Student: The target is ribonuclease HI: MSKYIAYTDGGCQNTSVYGEGGSAYLIIHKREVVKTASKGFLYTTSNRMEMLAIISAVCSVPEGSDLIVYSDSKYAINVFSGIWKPKKNRDLIIKYNERVKTLSSVYFRWIKGHNGDKYNELVDSMCTNSINEIVQLHNLPNDRFKKVKVQLSFKFN

The starting minibinder is: QFDLHEKYTPEEWAERTEELTAIAIEGFEDYVDNPREFVRAMDRYARRHGISDIRLDRVLFNAAHNLGSPELYEATTRYFNGEDDDDLERAQ

Here is the predicted structure of the unmutated complex.
Amino acid sequence: MSKYIAYTDGGCQNTSVYGEGGSAYLIIHKREVVKTASKGFLYTTSNRMEMLAIISAVCSVPEGSDLIVYSDSKYAINVFSGIWKPKKNRDLIIKYNERVKTLSSVYFRWIKGHNGDKYNELVDSMCTNSINEIVQLHNLPNDRFKKVKVQLSFKFN
Amino acid sequence: QFDLHEKYTPEEWAERTEELTAIAIEGFEDYVDNPREFVRAMDRYARRHGISDIRLDRVLFNAAHNLGSPELYEATTRYFNGEDDDDLERAQ
């Protein structure tokens, strides 16, 4: 009765110098989607967007719930499971560890991206739509993926 | 939370990222055979110059794209995923 399932997705346009990304999740309870959410960001990374999607899903279920989280991010899963102790993104690790304490349990299931699963495809499209929305909101140029010119010698210290 | 405060317009942020990407492209010439060490060198450069991890991530992926280097792309991915031996120091 207190068992929830989340599908999460996060991404960033790897070759854009604007760092536009999106983070999305959906929540399933009693075999029905009961919540969806997504948001676009600038100045971000794919790993941060994957982590934020999981944190947001954890925050979206009632205190004391049992939660199964589906993610295609081995990074986010390994970091939040405590298998890895990276030096990066520690602000999000701290946030997750604080929020996960409100739940009875969290269990991660890795899924392959673009695997034909309908919920994974839905959260992927929500994430993509959020990226498109932040691009439009800030009127980012269409040529933001162009190659950067190497102009002058810079000292690499 | 992020380097998202209103200090920069999107264009200003992108221009700085482009500038740093050019530095990385030039610097990679000396590291063609050792992209893992290049990523570490760029991380040290970023720390010395107050460059955020978010911007460094953008810089290195853009440098790999501009160079057409799958080796640099893989090294960048592994480093920020924590798959490098130094970043796998354990929660034991």

Tutor: Every structure here, and every gain, loss or tie in binding, is computed rather than measured.

Student: What happens with W13F and R48E together?

Tutor: The binder's Trp13 rests against the target's Val17, Tyr18 and Tyr43, and its Arg48 hydrogen-bonds to the target's Asn157 backbone. The pair is predicted to weaken binding greatly. No reliable pose emerges, and this mutant cannot separate the two changes.

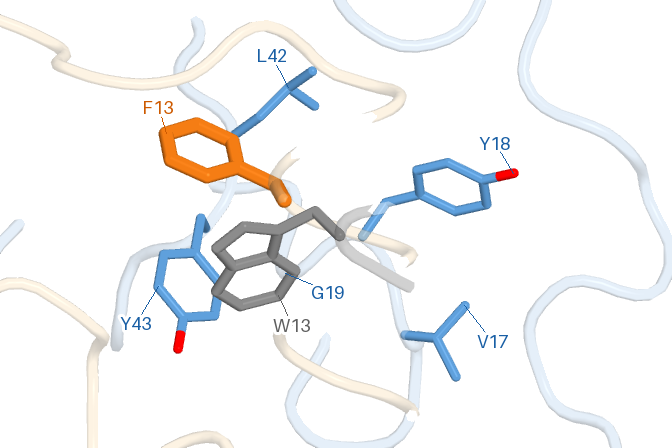
W13F near the target's Val17, Tyr18 and Tyr43, with the old side chain gray, the new one orange and target residues blue. These views use one predicted model apiece and draw its polar contacts as dashes; the text follows the consensus of the predictions, so the two can differ.

Student: What about E18Y with L88M?

Tutor: Glu18, in the binder's second helix, touches the target's Val17 and Val148, while the binder's Leu88 has no consistent contact. These changes are expected to hurt, and the placement becomes uncertain. A bulky ring may fit poorly between the valines, but neither change is isolated.

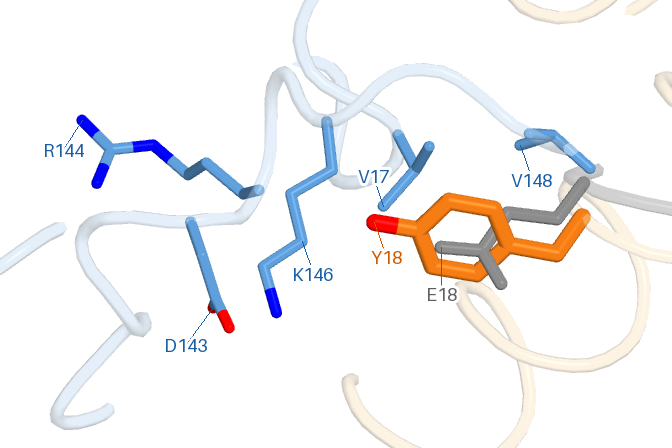
E18Y with the target's Val17 and Val148.

Student: And W13F alone?

Tutor: Trp13, also in the second helix, meets the target's Val17, Tyr18 and Tyr43. Replacing it is predicted to impair binding severely, again without a dependable pose. Phenylalanine probably covers too little of this hydrophobic patch.

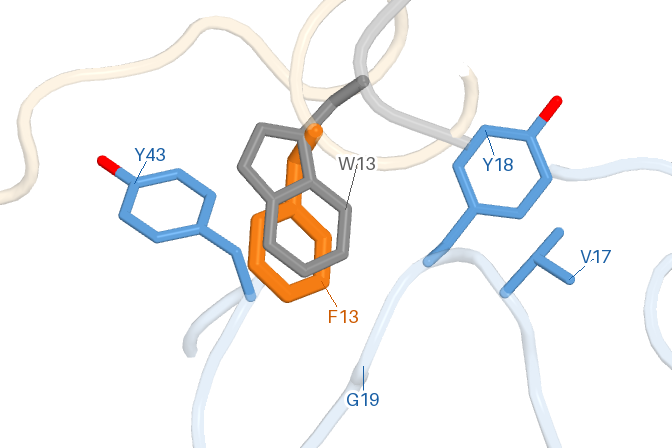
W13F beside the target's Val17, Tyr18 and Tyr43.

Student: How do F38W and R58F fare?

Tutor: The binder's Phe38 touches the target's Phe156. Arg58, in the binder's fourth helix, lies against target Asn14 and hydrogen-bonds to the backbone of Gln13, Asn14 and Thr44. This mutant is expected to hurt badly and has no trustworthy pose. Phenylalanine cannot make those bonds, though the added bulk at either site could also matter.

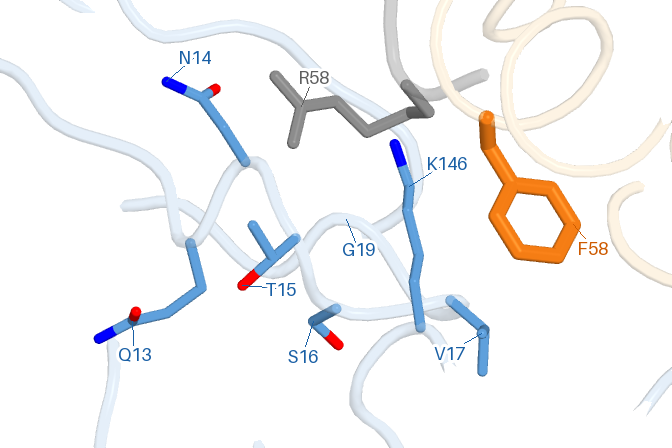
R58F with the target's Gln13, Asn14 and Thr15.

Student: What does Y45W do?

Tutor: Tyr45, in the binder's third helix, leans on the target's Phe156. The change is predicted to strengthen binding, so this mutant becomes the parent. Yet Trp45 has no lasting target contact. The binder's Phe2 gains the target's Leu52 and Lys95, while its Asn81 loses the target's Tyr75. The contacts offer no clear explanation.

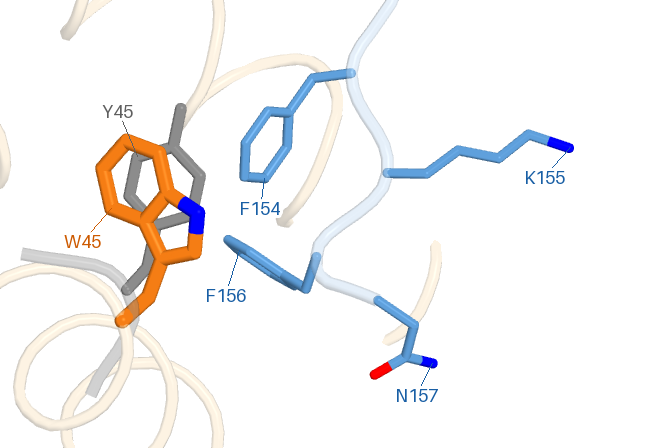
Y45W with the target's Phe154 and Phe156.

Student: And W13F on this parent?

Tutor: Here Trp13 sits against the target's Tyr18 and Tyr43 and hydrogen-bonds to the Val17 backbone. Once more the change is predicted to weaken binding sharply, leaving the pose unresolved. Besides being smaller, phenylalanine lacks the ring NH that presumably donates that bond.

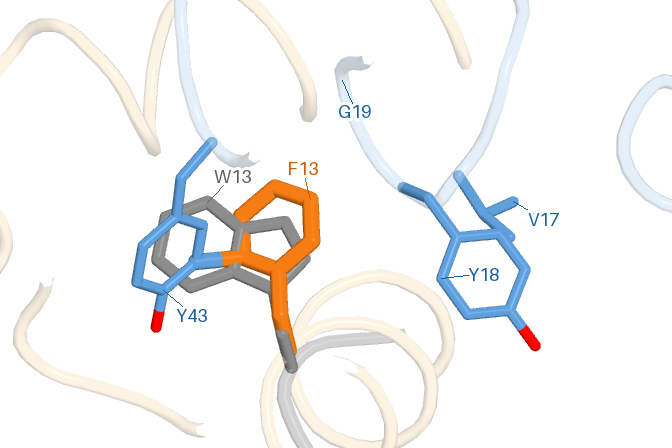
W13F among the target's Val17, Tyr18 and Tyr43.

Student: What if F38W is paired with R47Q?

Tutor: The binder's Phe38 now has no stable contact, and its Arg47 lies near the target's like-charged Lys87 and Lys88. Together the changes are predicted to impair binding. Trp38 only grazes target Phe156, Gln47 makes no regular contact, and the binder's Arg58 loses a hydrogen bond to target Asn14. Any relief from repulsion seems to be outweighed.

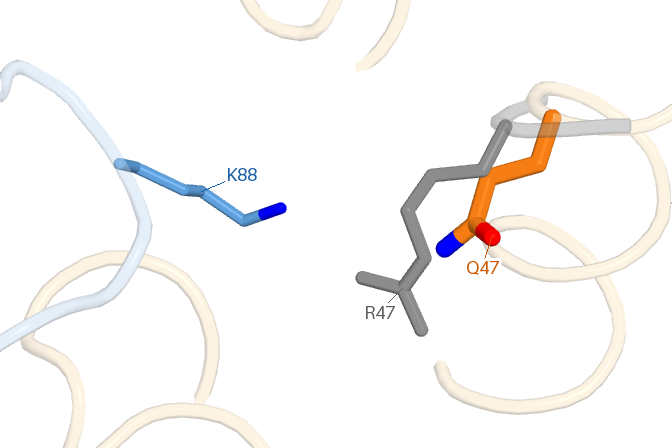
R47Q near the target's Lys88.

Student: How about D57E and Y79F?

Tutor: The binder's Asp57 touches the target's Thr45, and Tyr79, in its fifth helix, just brushes the target's Lys88. This pair is predicted to improve binding greatly, and both changes enter the parent. Glu57 keeps Thr45, and Phe79 settles against Lys88, although the binder's Phe2 contacts and a Tyr8 backbone bond disappear. Dropping the hydroxyl may let the ring lie along the lysine's hydrocarbon stem, but either change could be responsible.

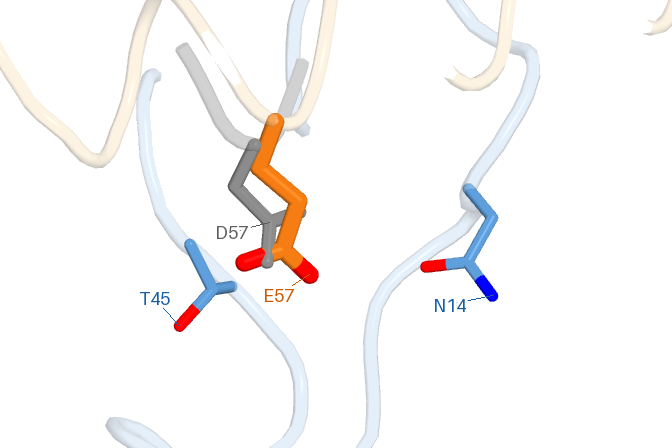
D57E with the target's Asn14 and Thr45.

Student: What comes of E89K?

Tutor: Glu89, in the binder's sixth helix, forms a backbone-to-backbone hydrogen bond with the target's Lys85. Binding is predicted to stay about the same, so the parent stands. Lys89 has no persistent contact. The binder's Leu4 and Tyr8 gain target Tyr43, while its Trp13 loses packing against target Val17, so the shifts may cancel.

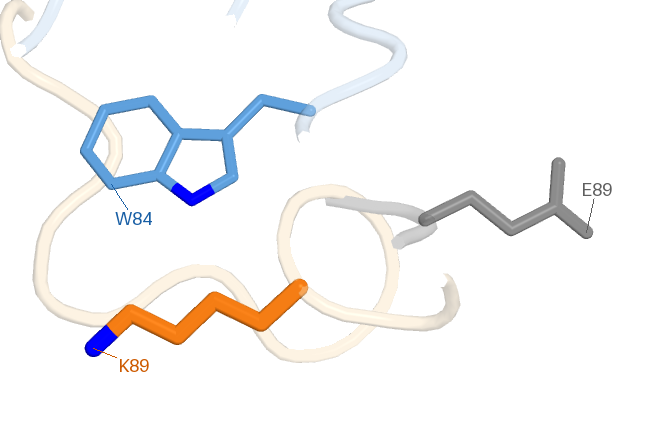
E89K near the target's Trp84, with the old binder laid onto the new pose.

Student: And I54E with R90I?

Tutor: The binder's Ile54 nestles against the target's Thr44, Thr45 and Arg48, while its Arg90 skims the target's Ile83. A large weakening of binding is predicted. Glu54 forms a salt bridge with Arg48 but loses Thr44, and Ile90 only brushes target Ile83 and Trp84. The bridge may not repay the cost of stripping water from a charge, though R90I could contribute.

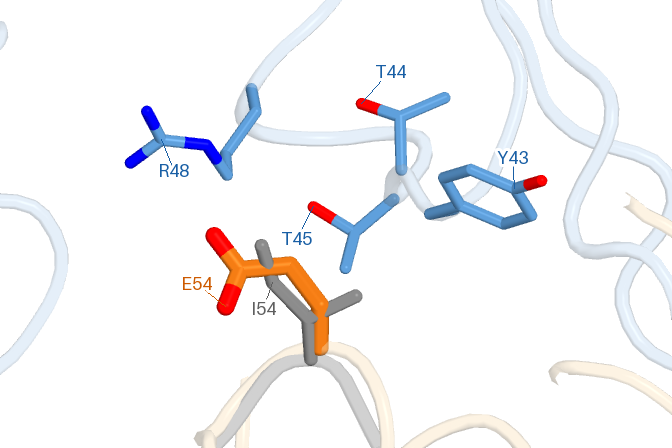
I54E with the target's Thr44, Thr45 and Arg48.

Student: What about R58I?

Tutor: Arg58 lies against the target's Asn14 and hydrogen-bonds to it and to the Thr44 backbone. The change is expected neither to help nor to hurt, and is not kept. Ile58 instead touches target Val17 and Tyr43. Hydrophobic contact apparently makes up for the missing bonds, so arginine is not indispensable.

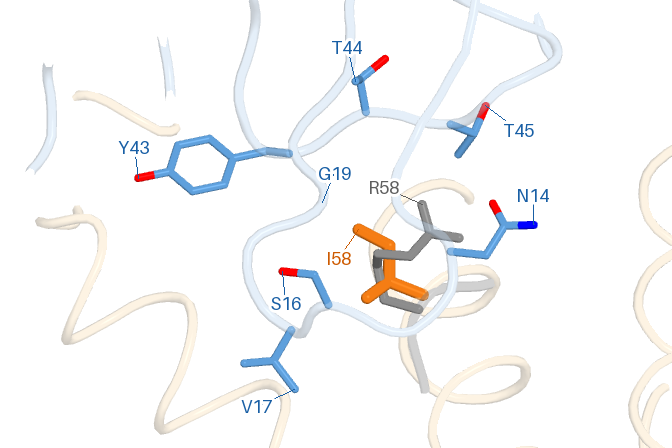
R58I among the target's Asn14, Val17, Tyr43 and Thr44.

Student: What does F80G do?

Tutor: The binder's Phe80 rests on the target's Lys88, and its backbone hydrogen-bonds to target Asn47. Removing the ring is expected to help, and Gly80 joins the parent. The backbone bond survives. The binder's Leu4 gains target Tyr43, and its His5 gains Phe41 and Leu42, although losses include the salt bridge from binder Asp43 to Lys88. Perhaps less bulk lets the first helix settle closer.

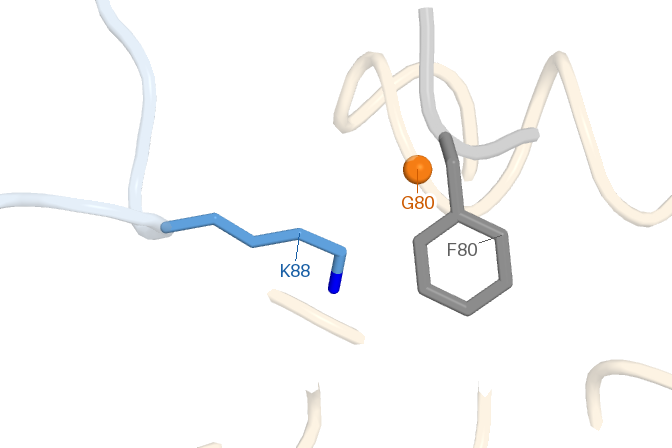
F80G beside the target's Lys88.

Student: And F79W?

Tutor: The binder's Phe79 lies along the target's Lys88. Predicted binding is essentially unchanged, so phenylalanine stays. Trp79 keeps that contact and adds a backbone hydrogen bond to Lys88, but the binder's Leu4 and His5 lose their recent gains, possibly offsetting it.

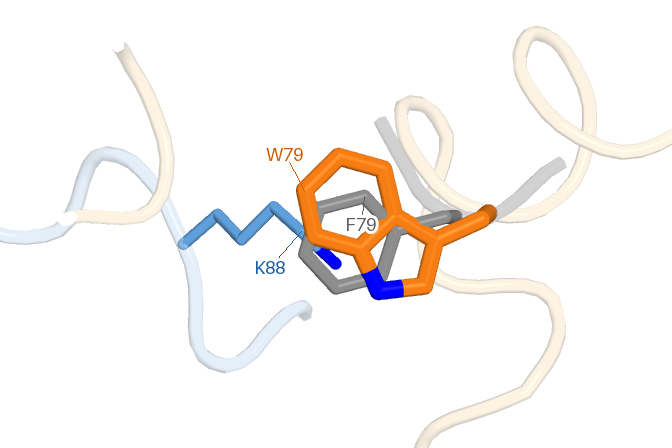
F79W beside the target's Lys88.

Student: How does E18Y do with R58E?

Tutor: The binder's Glu18 touches target Val17 and Val148. Its Arg58 meets target Asn14, Val17 and Gly19 and bonds to the Asn14 and Thr44 backbones. The combination is predicted to impair binding heavily. The pose shifts, Tyr18 finds no steady partner, Glu58 touches only target Tyr43, and the binder's Trp13 loses its hydrogen bond. A carboxylate probably suits backbone carbonyls poorly, but E18Y may share the blame.

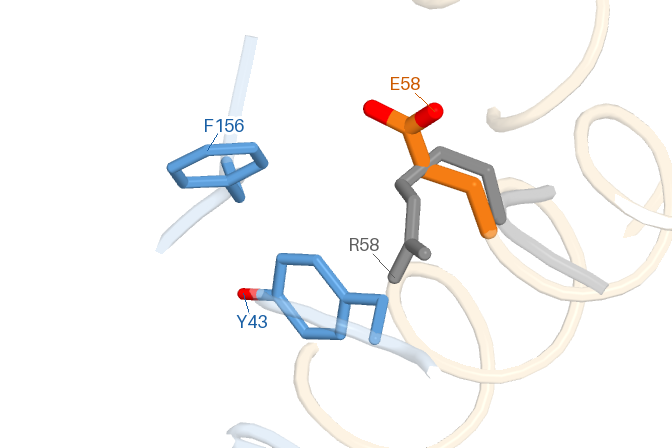
R58E with the target's Tyr43 and Phe156, the old binder laid onto the new pose.

Student: What about H65R?

Tutor: His65, in the binder's fourth helix, touches the target's Thr15 and hydrogen-bonds to the Phe145 backbone. This change is predicted to weaken binding. Arg65 touches both residues but lacks the bond, and the binder's His5 loses target Phe41 and Leu42. The compact histidine may simply have the more suitable reach.

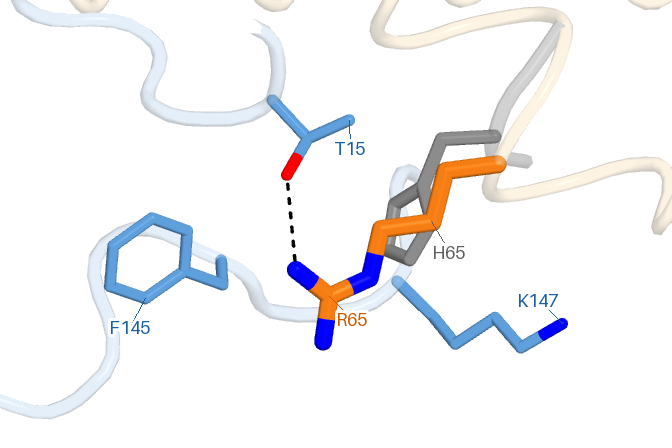
H65R with the target's Thr15, Phe145 and Lys147.

Student: Which design comes out best overall?

Tutor: The one carrying Y45W, D57E, Y79F and F80G, which is predicted to bind far more strongly than the start, with a confidently modelled interface: QFDLHEKYTPEEWAERTEELTAIAIEGFEDYVDNPREFVRAMDRWARRHGISDIRLERVLFNAAHNLGSPELYEATTRFGNGEDDDDLERAQ

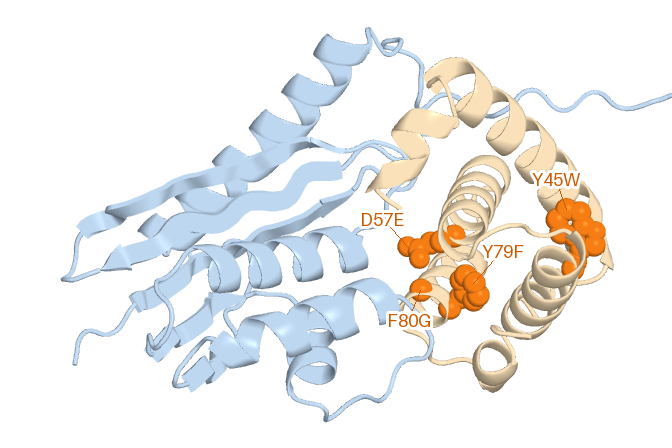
The final complex, target pale blue and binder pale orange, with side chains that differ from the start as orange spheres.

Student: So what does this target want from a binder?

Tutor: The predictions most clearly favor tryptophan at binder position 13, covering the target's Tyr18 and Tyr43 and bonding to the Val17 backbone. They also favor His65 by target Thr15 and Phe145, and either arginine or isoleucine at binder position 58. Near target Lys88, they favor phenylalanine or tryptophan at binder position 79 and glycine over phenylalanine at 80. Trp45 is favored for unclear reasons.

Paired changes give weaker support to the binder's hydrophobic Ile54 and its Glu57, both against target Thr45, and to its Glu18 by target Val17 and Val148.

The predictions argue against binder Phe13 and Arg65 and, less certainly, against Tyr18, Trp38, Glu54, and phenylalanine or glutamate at 58.